Q: What is the target, and where does the binder sit?

A: It is a nucleotidyltransferase family protein from Alphaproteobacteria. An 83-residue minibinder covers a site built from helices, strands and loops. The complexes are computed models, so every outcome drawn from them is a prediction rather than a measurement.

Q: The target sequence is: MTRDAILKKLRAHSAELKVQGVVHLALFGSIARGDDQTDSDIDVLVDLDRTLIRTVYDYVGIRHALEDLLGRPVDVINRATMSPVMKDRVEDDAIPAF

The starting binder, our first parent, is: MNSNQKELLSLFKLLMEEGHKMTREEILKAMYRIAELAEKEGIFIVAQKIRDAIEVFKEGKLSNISAVNFAEMQLPDVEKALQ

The two are predicted to dock like this:
């Protein structure tokens, strides 16, 4: 699945993801840069609604929903608690889905 | 702040600054210590959330970075409790 196909799919399901607690979602990392590593994890940066994401199980549920949608392993990174090192990496190559 | 509170906040800083480079064992050690210190300081909801996350992480249901990110999400509640 190409980067553009991933973005299209994420945008098409944005309402469902927002109901689960994903307020905003962007791709970053190798997928966002266009590197062709089909077995790489898909890195996503999210803004989370904490009234919906309260336990670790809610958080794991988001990862599982994205993995089911995209058919590949997904790493979920919370923007609000992102380290300065991760912030620099994300700002270099992040592409918003929604 | 007392020494427990200072160590607790320094562990969050460690996770925020170095978590992307930490091994599984280093992450577990930090999370265990966070839960212990949070409990000693009476921040029981945070302590329980971290202990639950430790178990999920030990089960292989969180990546290293996801475990770090979940732990970091507790910092605002810790800061509020220490005010």
């Amino acid at each position: 699945m190409t980067r553009d196909a991933i973005l299209k799919k994420l945008r098409a399901h944005s309402a469902e993801l927002k109901v689960q607690g994903v307020v905003h979602l962007a791709l970053f990392g190798s997928i966002a840069r266009g590197d062709d590593q089909t077995d790489s994890d898909i890195d996503v940066l999210v803004d989370l609604d904490r009234t919906l994401i309260r336990t670790v199980y809610d958080y794991v549920g988001i990862r599982h929903a994205l993995e089911d949608l995209l058919g590949r392993p997904v790493d979920v990174i919370n923007r609000a608690t992102m380290s300065p090192v991760m912030k620099d990496r994300v700002e270099d190559d992040a592409i918003p889905a929604f | 702040m007392n020494s427990n509170q200072k160590e607790l906040l320094s562990l969050f800083k460690l996770l925020m600054e170095e978590g992307h480079k930490m091994t599984r064992e280093e992450i577990l050690k930090a999370m265990y210590r966070i839960a212990e210190l949070a409990e000693k300081e009476g921040i029981f909801i945070v302590a329980q959330k971290i202990r639950d996350a430790i178990e999920v992480f030990k089960e292989g249901k969180l990546s290293n970075i996801s475990a770090v990110n979940f732990a970091e999400m507790q910092l605002p509640d810790v800061e509020k409790a220490l005010q």

Each design makes one replacement in the parent, the best binder so far. What does Asp52Glu do?

A: Binder Asp52, in helix 3, grazes target Val56 and Tyr57. The design ranks lower. No reliable pose emerges, so the cause is unclear, though the longer side chain may fit poorly.

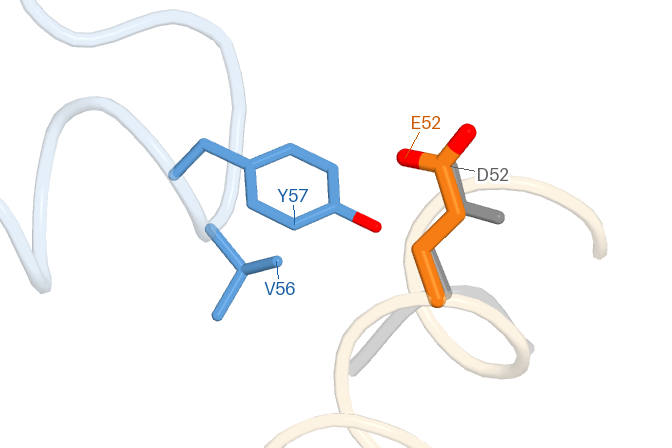
Asp52Glu beside target Val56 and Tyr57, with the old side chain gray, the new one orange and target residues blue. Each close-up shows one of several predicted models, with close polar atoms joined by dashes; the text goes by what most predictions agree on, which may be fewer bonds.

Q: What about Ser66Tyr, in helix 4?

A: Ser66 lightly contacts target Tyr59, Asp75 and Val76. This design is inferior by the score. Its placement is uncertain, perhaps because the ring needs more room than there is.

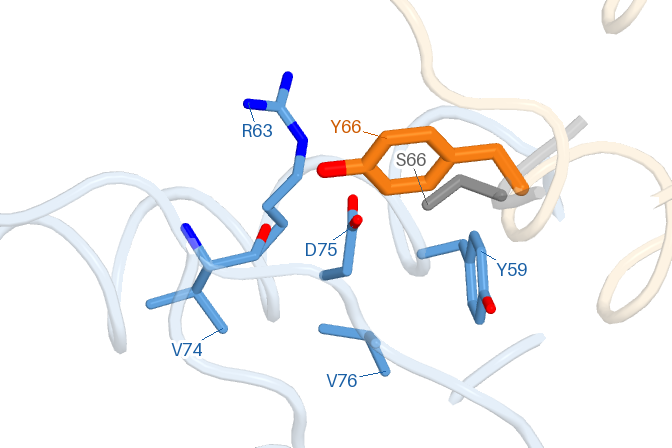
Ser66Tyr, overlaid on the parent's pose, near target Tyr59, Asp75 and Val76.

Q: And Met73Ala, in the same helix?

A: Met73 rests against target Leu48, Tyr59, Asn78 and Thr81. The replacement is expected to reduce affinity. The binder has no dependable pose, plausibly because alanine cannot fill the space that methionine occupies.

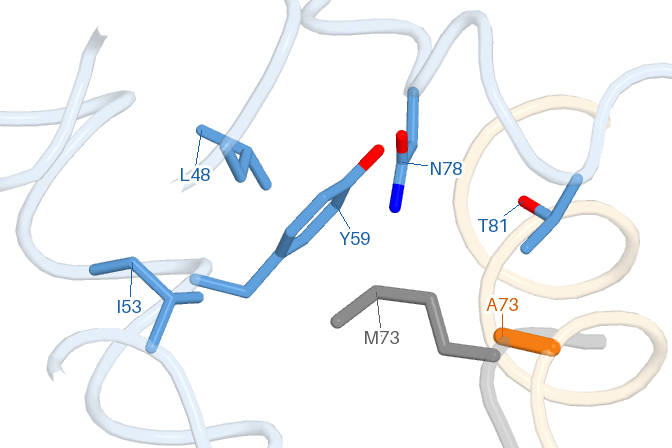
Met73Ala among target Leu48, Tyr59, Asn78 and Thr81.

Q: How does Glu72Tyr fare next door?

A: Glu72 touches target Thr81 and hydrogen-bonds to it. The rank is about the same, so the parent stays. Tyrosine keeps the packing without the bond. Binder Leu62 trades target Val56 and Val60 for Tyr59, and binder Met73 loses target Leu48.

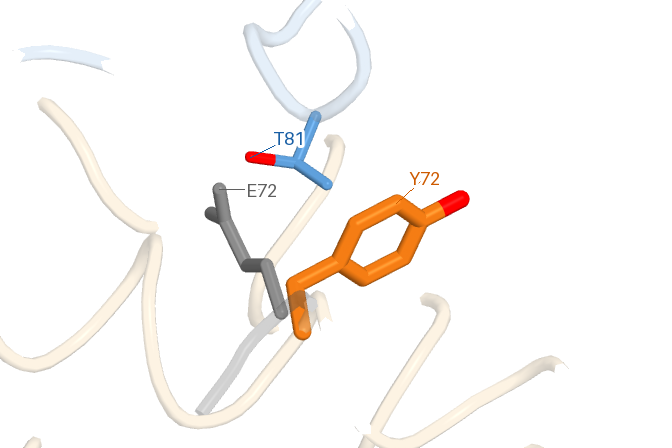
Glu72Tyr beside target Thr81.

Q: What happens with Val56Lys in the binder's helix 3?

A: This valine lies against the target's own Val56 and Tyr57. The design ranks lower. It cannot be placed with confidence; a charge probably suits this hydrophobic patch poorly.

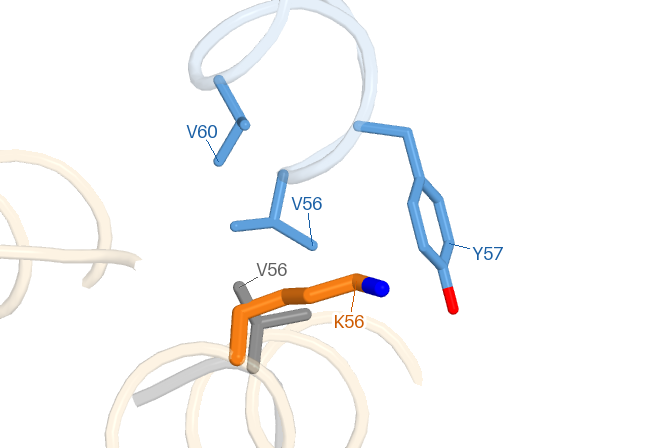
Binder Val56Lys near target Val56, Tyr57 and Val60.

Q: And Asn69Ser, in helix 4?

A: Asn69 leans on target Ile77. The design is comparable by the score and is not kept. Serine hydrogen-bonds to target Tyr59, while binder Met73 loses target Asn78, so gain and loss may cancel.

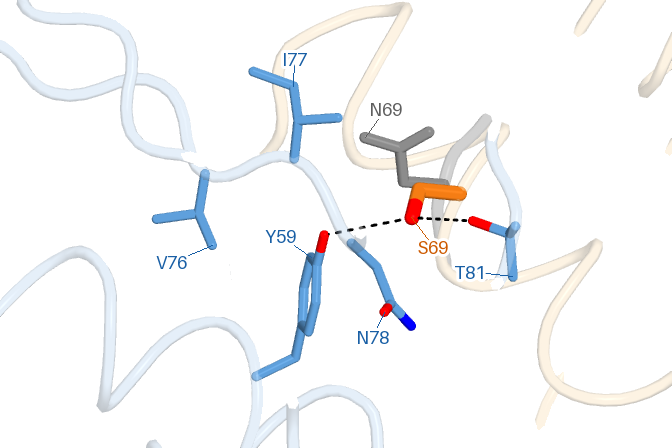
Asn69Ser near target Tyr59, Ile77 and Asn78.

Q: What does Ser66Leu do?

A: It replaces the serine that skims target Tyr59, Asp75 and Val76. It is expected to reduce affinity. As with tyrosine, no trustworthy pose results, suggesting that this spot has little room for bulk.

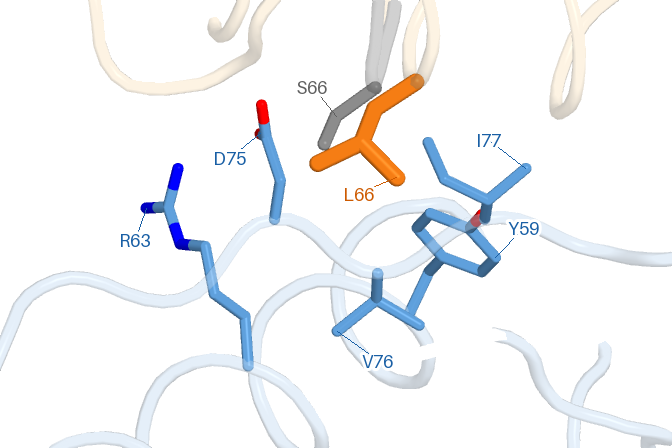
Ser66Leu near target Tyr59, Asp75 and Val76.

Q: How about Asn69Ile?

A: The parent's asparagine still contacts target Ile77. The design is inferior by the score, and its pose is unresolved. Since serine is tolerated, the position may need a polar group.

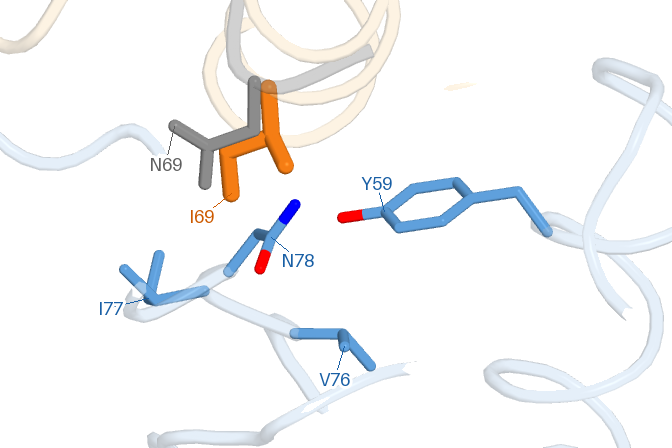
Asn69Ile beside target Tyr59, Ile77 and Asn78.

Q: And Glu72Met?

A: Glu72 has its packing and hydrogen bond with target Thr81. The design ranks higher and becomes the parent. Methionine retains the packing, and binder Asn69 now hydrogen-bonds to that threonine. This new bond, which the tyrosine variant does not gain, may account for the benefit.

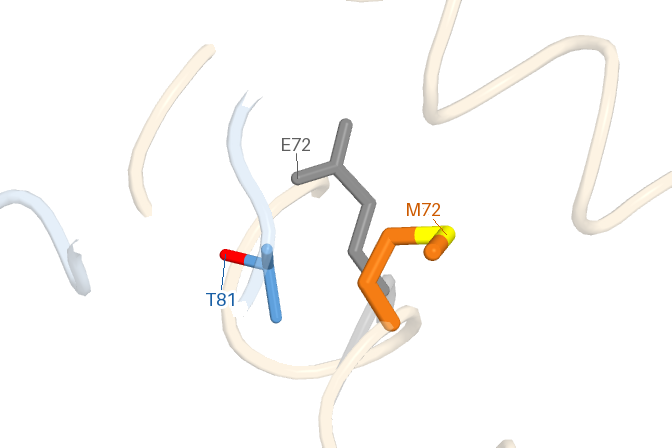
Glu72Met beside target Thr81.

Q: What does Asn69Tyr do in this parent?

A: Here Asn69 touches target Asn78 as well as bonding to Thr81. The design ranks lower. Tyrosine lies against target Ile77, Thr81 and Met82 without the bond, and binder Pro76 loses target Arg50. Packing seems a poor substitute for the polar contact.

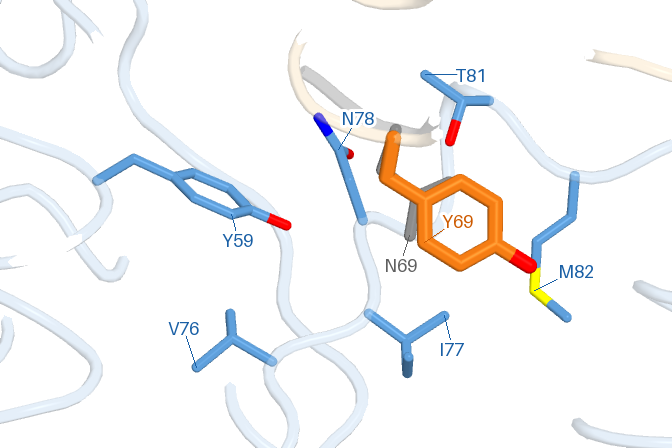
Asn69Tyr among target Ile77, Thr81 and Met82.

Q: What about Ile65Arg, in helix 4?

A: Ile65 sits against target Ile77. The design is far superior by the score and becomes the parent. Arginine forms salt bridges with target Asp43 and Asp75. Binder Asn69 gains packing with target Ile77 and hydrogen bonds to Tyr59 and the Asn78 backbone, although binder Pro76 loses target Arg50. A positive charge probably complements the acidic pair and helps seat the helix.

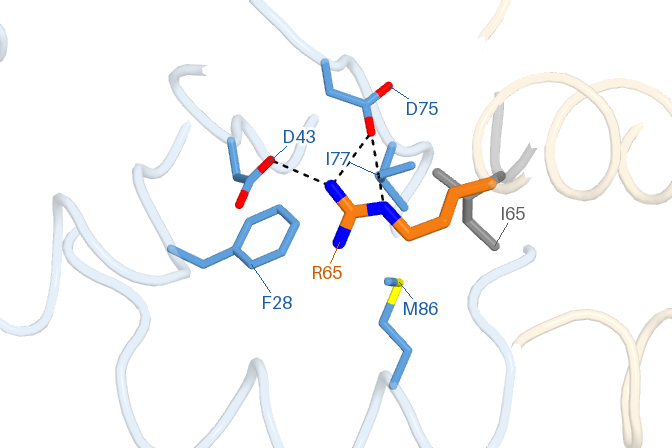
Ile65Arg near target Asp43, Asp75 and Ile77.

Q: And Lys61Glu, in the loop before that helix?

A: Lys61 hydrogen-bonds through its backbone to target Arg63. The replacement is expected to enhance affinity and is carried forward. Glutamate keeps that bond, adding a salt bridge to the same arginine and a hydrogen bond to target His64. Reversing the charge likely turns repulsion into attraction.

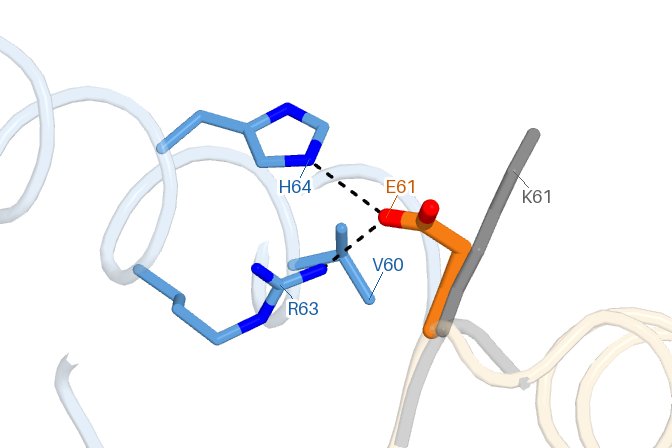
Lys61Glu beside target Arg63 and His64.

Q: How does Asn69Leu fare?

A: Asn69 now hydrogen-bonds to target Tyr59, Asn78 and Thr81, and nestles against Ile77 and Asn78. The design ranks far lower. Leucine contacts target Ile77, Thr81 and Met82, but only its backbone bond to Thr81 survives. Its side chain cannot hydrogen-bond, which probably leaves polar partners unsatisfied.

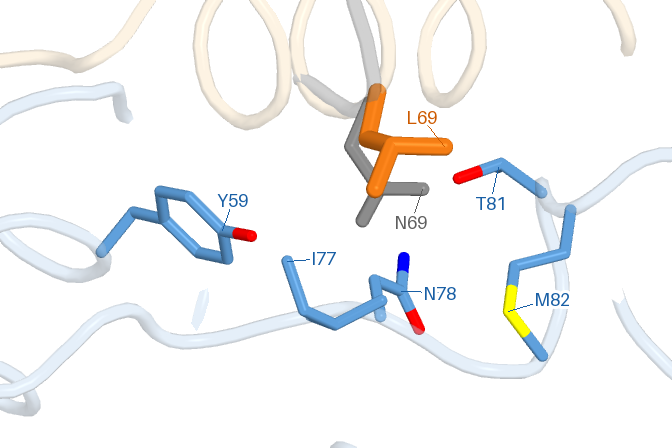
Asn69Leu among target Tyr59, Ile77, Asn78, Thr81 and Met82.

Q: What about Leu62Ile, in the loop?

A: Leu62 presses against target Val56, Tyr59 and Val60. The design is inferior by the score. Isoleucine only brushes the two valines, so branching nearer the backbone apparently fits this surface less well.

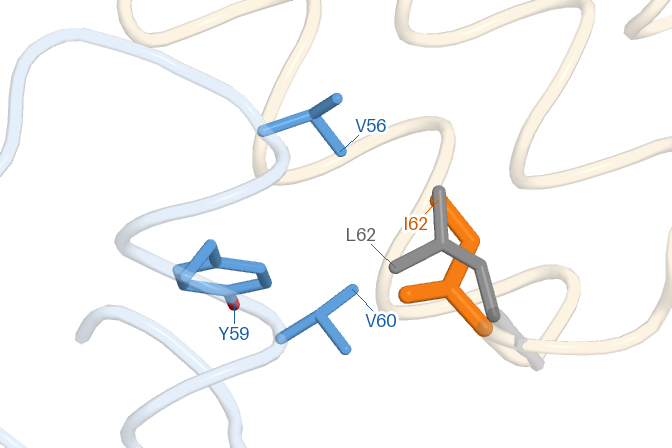
Leu62Ile near target Val56, Tyr59 and Val60.

Q: And Met1Pro?

A: Met1, in the binder's terminal loop, has no lasting target contact. The rank is essentially unchanged, and the parent stays. Proline has none either, which likely explains the indifference.

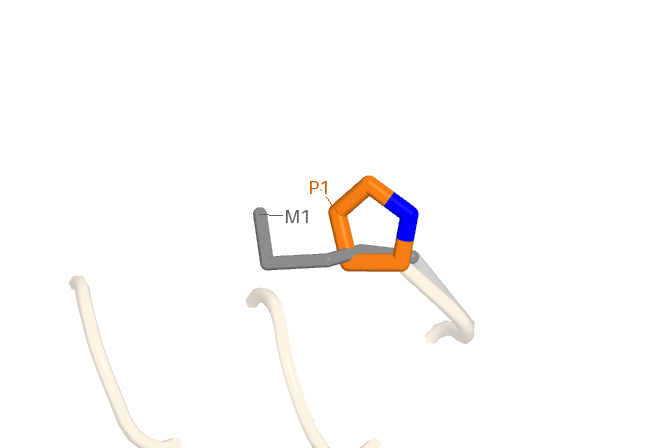
Met1Pro, with no target residue close enough to draw.

Q: What does Ala53Gly do in helix 3?

A: Ala53 rests on target Val56. The design ranks about level and is not adopted. Glycine hardly reaches that valine, and binder Leu62 loses it too. The contacts do not explain why this costs so little.

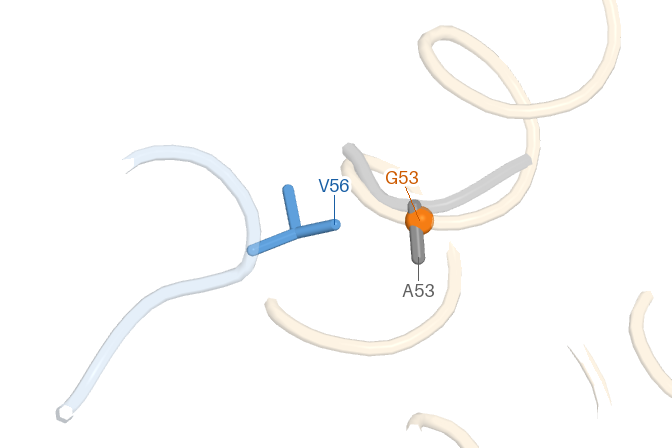
Ala53Gly beside target Val56.

Q: How about His20Tyr, in helix 1?

A: His20 just grazes target Ser83. Predicted affinity is similar, so histidine stays. Tyrosine meets target Val85 and Met86, but binder Met16 loses target Ser83, possibly an even trade.

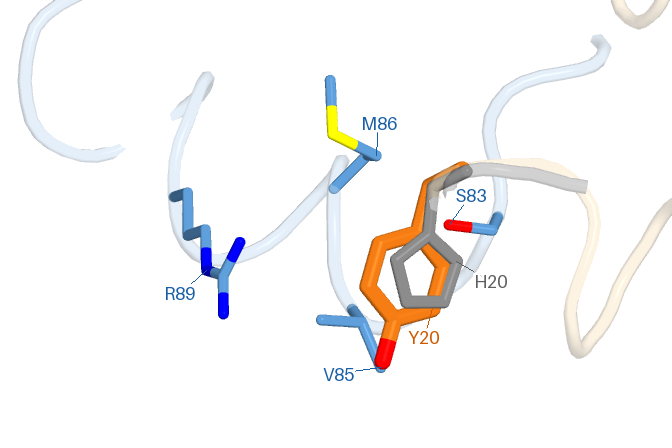
His20Tyr near target Ser83, Val85 and Met86.

Q: And Lys49Asp, in helix 3?

A: Lys49 hydrogen-bonds to the backbone of target Arg54. The design is comparable by the score, leaving the parent in place. Aspartate forms a salt bridge with that arginine instead, and one polar link seems to serve as well as the other.

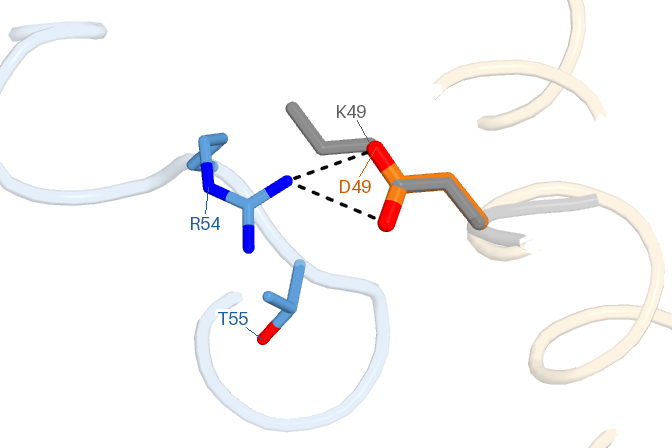
Lys49Asp beside target Arg54 and Thr55.

Q: Which design ranks highest overall?

A: The one carrying Lys61Glu/Ile65Arg/Glu72Met, which ranks far higher than the start and has a confidently predicted interface. Its sequence is: MNSNQKELLSLFKLLMEEGHKMTREEILKAMYRIAELAEKEGIFIVAQKIRDAIEVFKEGELSNRSAVNFAMMQLPDVEKALQ

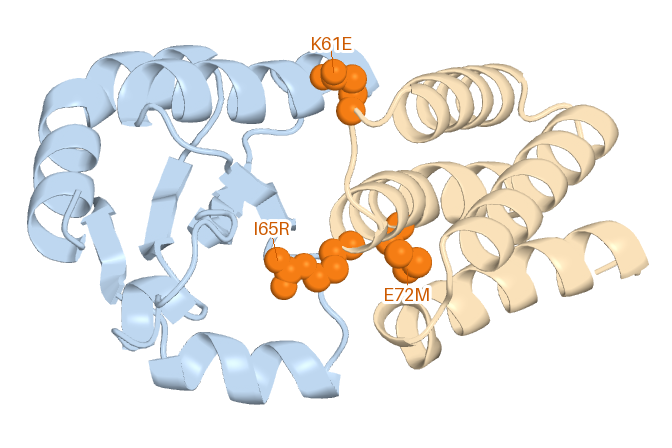
The final complex, with the target pale blue, the binder pale orange and the Lys61Glu/Ile65Arg/Glu72Met side chains as orange spheres.

Q: So what does this target want from a binder?

A: The predictions favor matched charges around a hydrophobic center. Binder Arg65 pairs with target Asp43 and Asp75, and binder Glu61 with target Arg63. Binder Val56, Leu62 and Phe70 cover the target helix bearing Val56, Tyr57, Tyr59 and Val60, though Phe70 is never varied. Methionines at binder positions 72 and 73 supply long, flexible side chains against target Thr81.

They also favor compact polar residues at binder positions 66 and 69. In the final model, Ser66 hydrogen-bonds to target Asp75 and the Val76 backbone, while Asn69 links target Tyr59, Asn78 and Thr81.

On the binder, they disfavor bulk at 66, hydrophobic or aromatic side chains at 69, lysine at 56 and shortening to alanine at 73. Even the conservative Asp52Glu and Leu62Ile rank lower, so shape appears to matter alongside chemistry. Positions 1, 20, 49 and 53 tolerate the one replacement tried at each, with no clear predicted gain.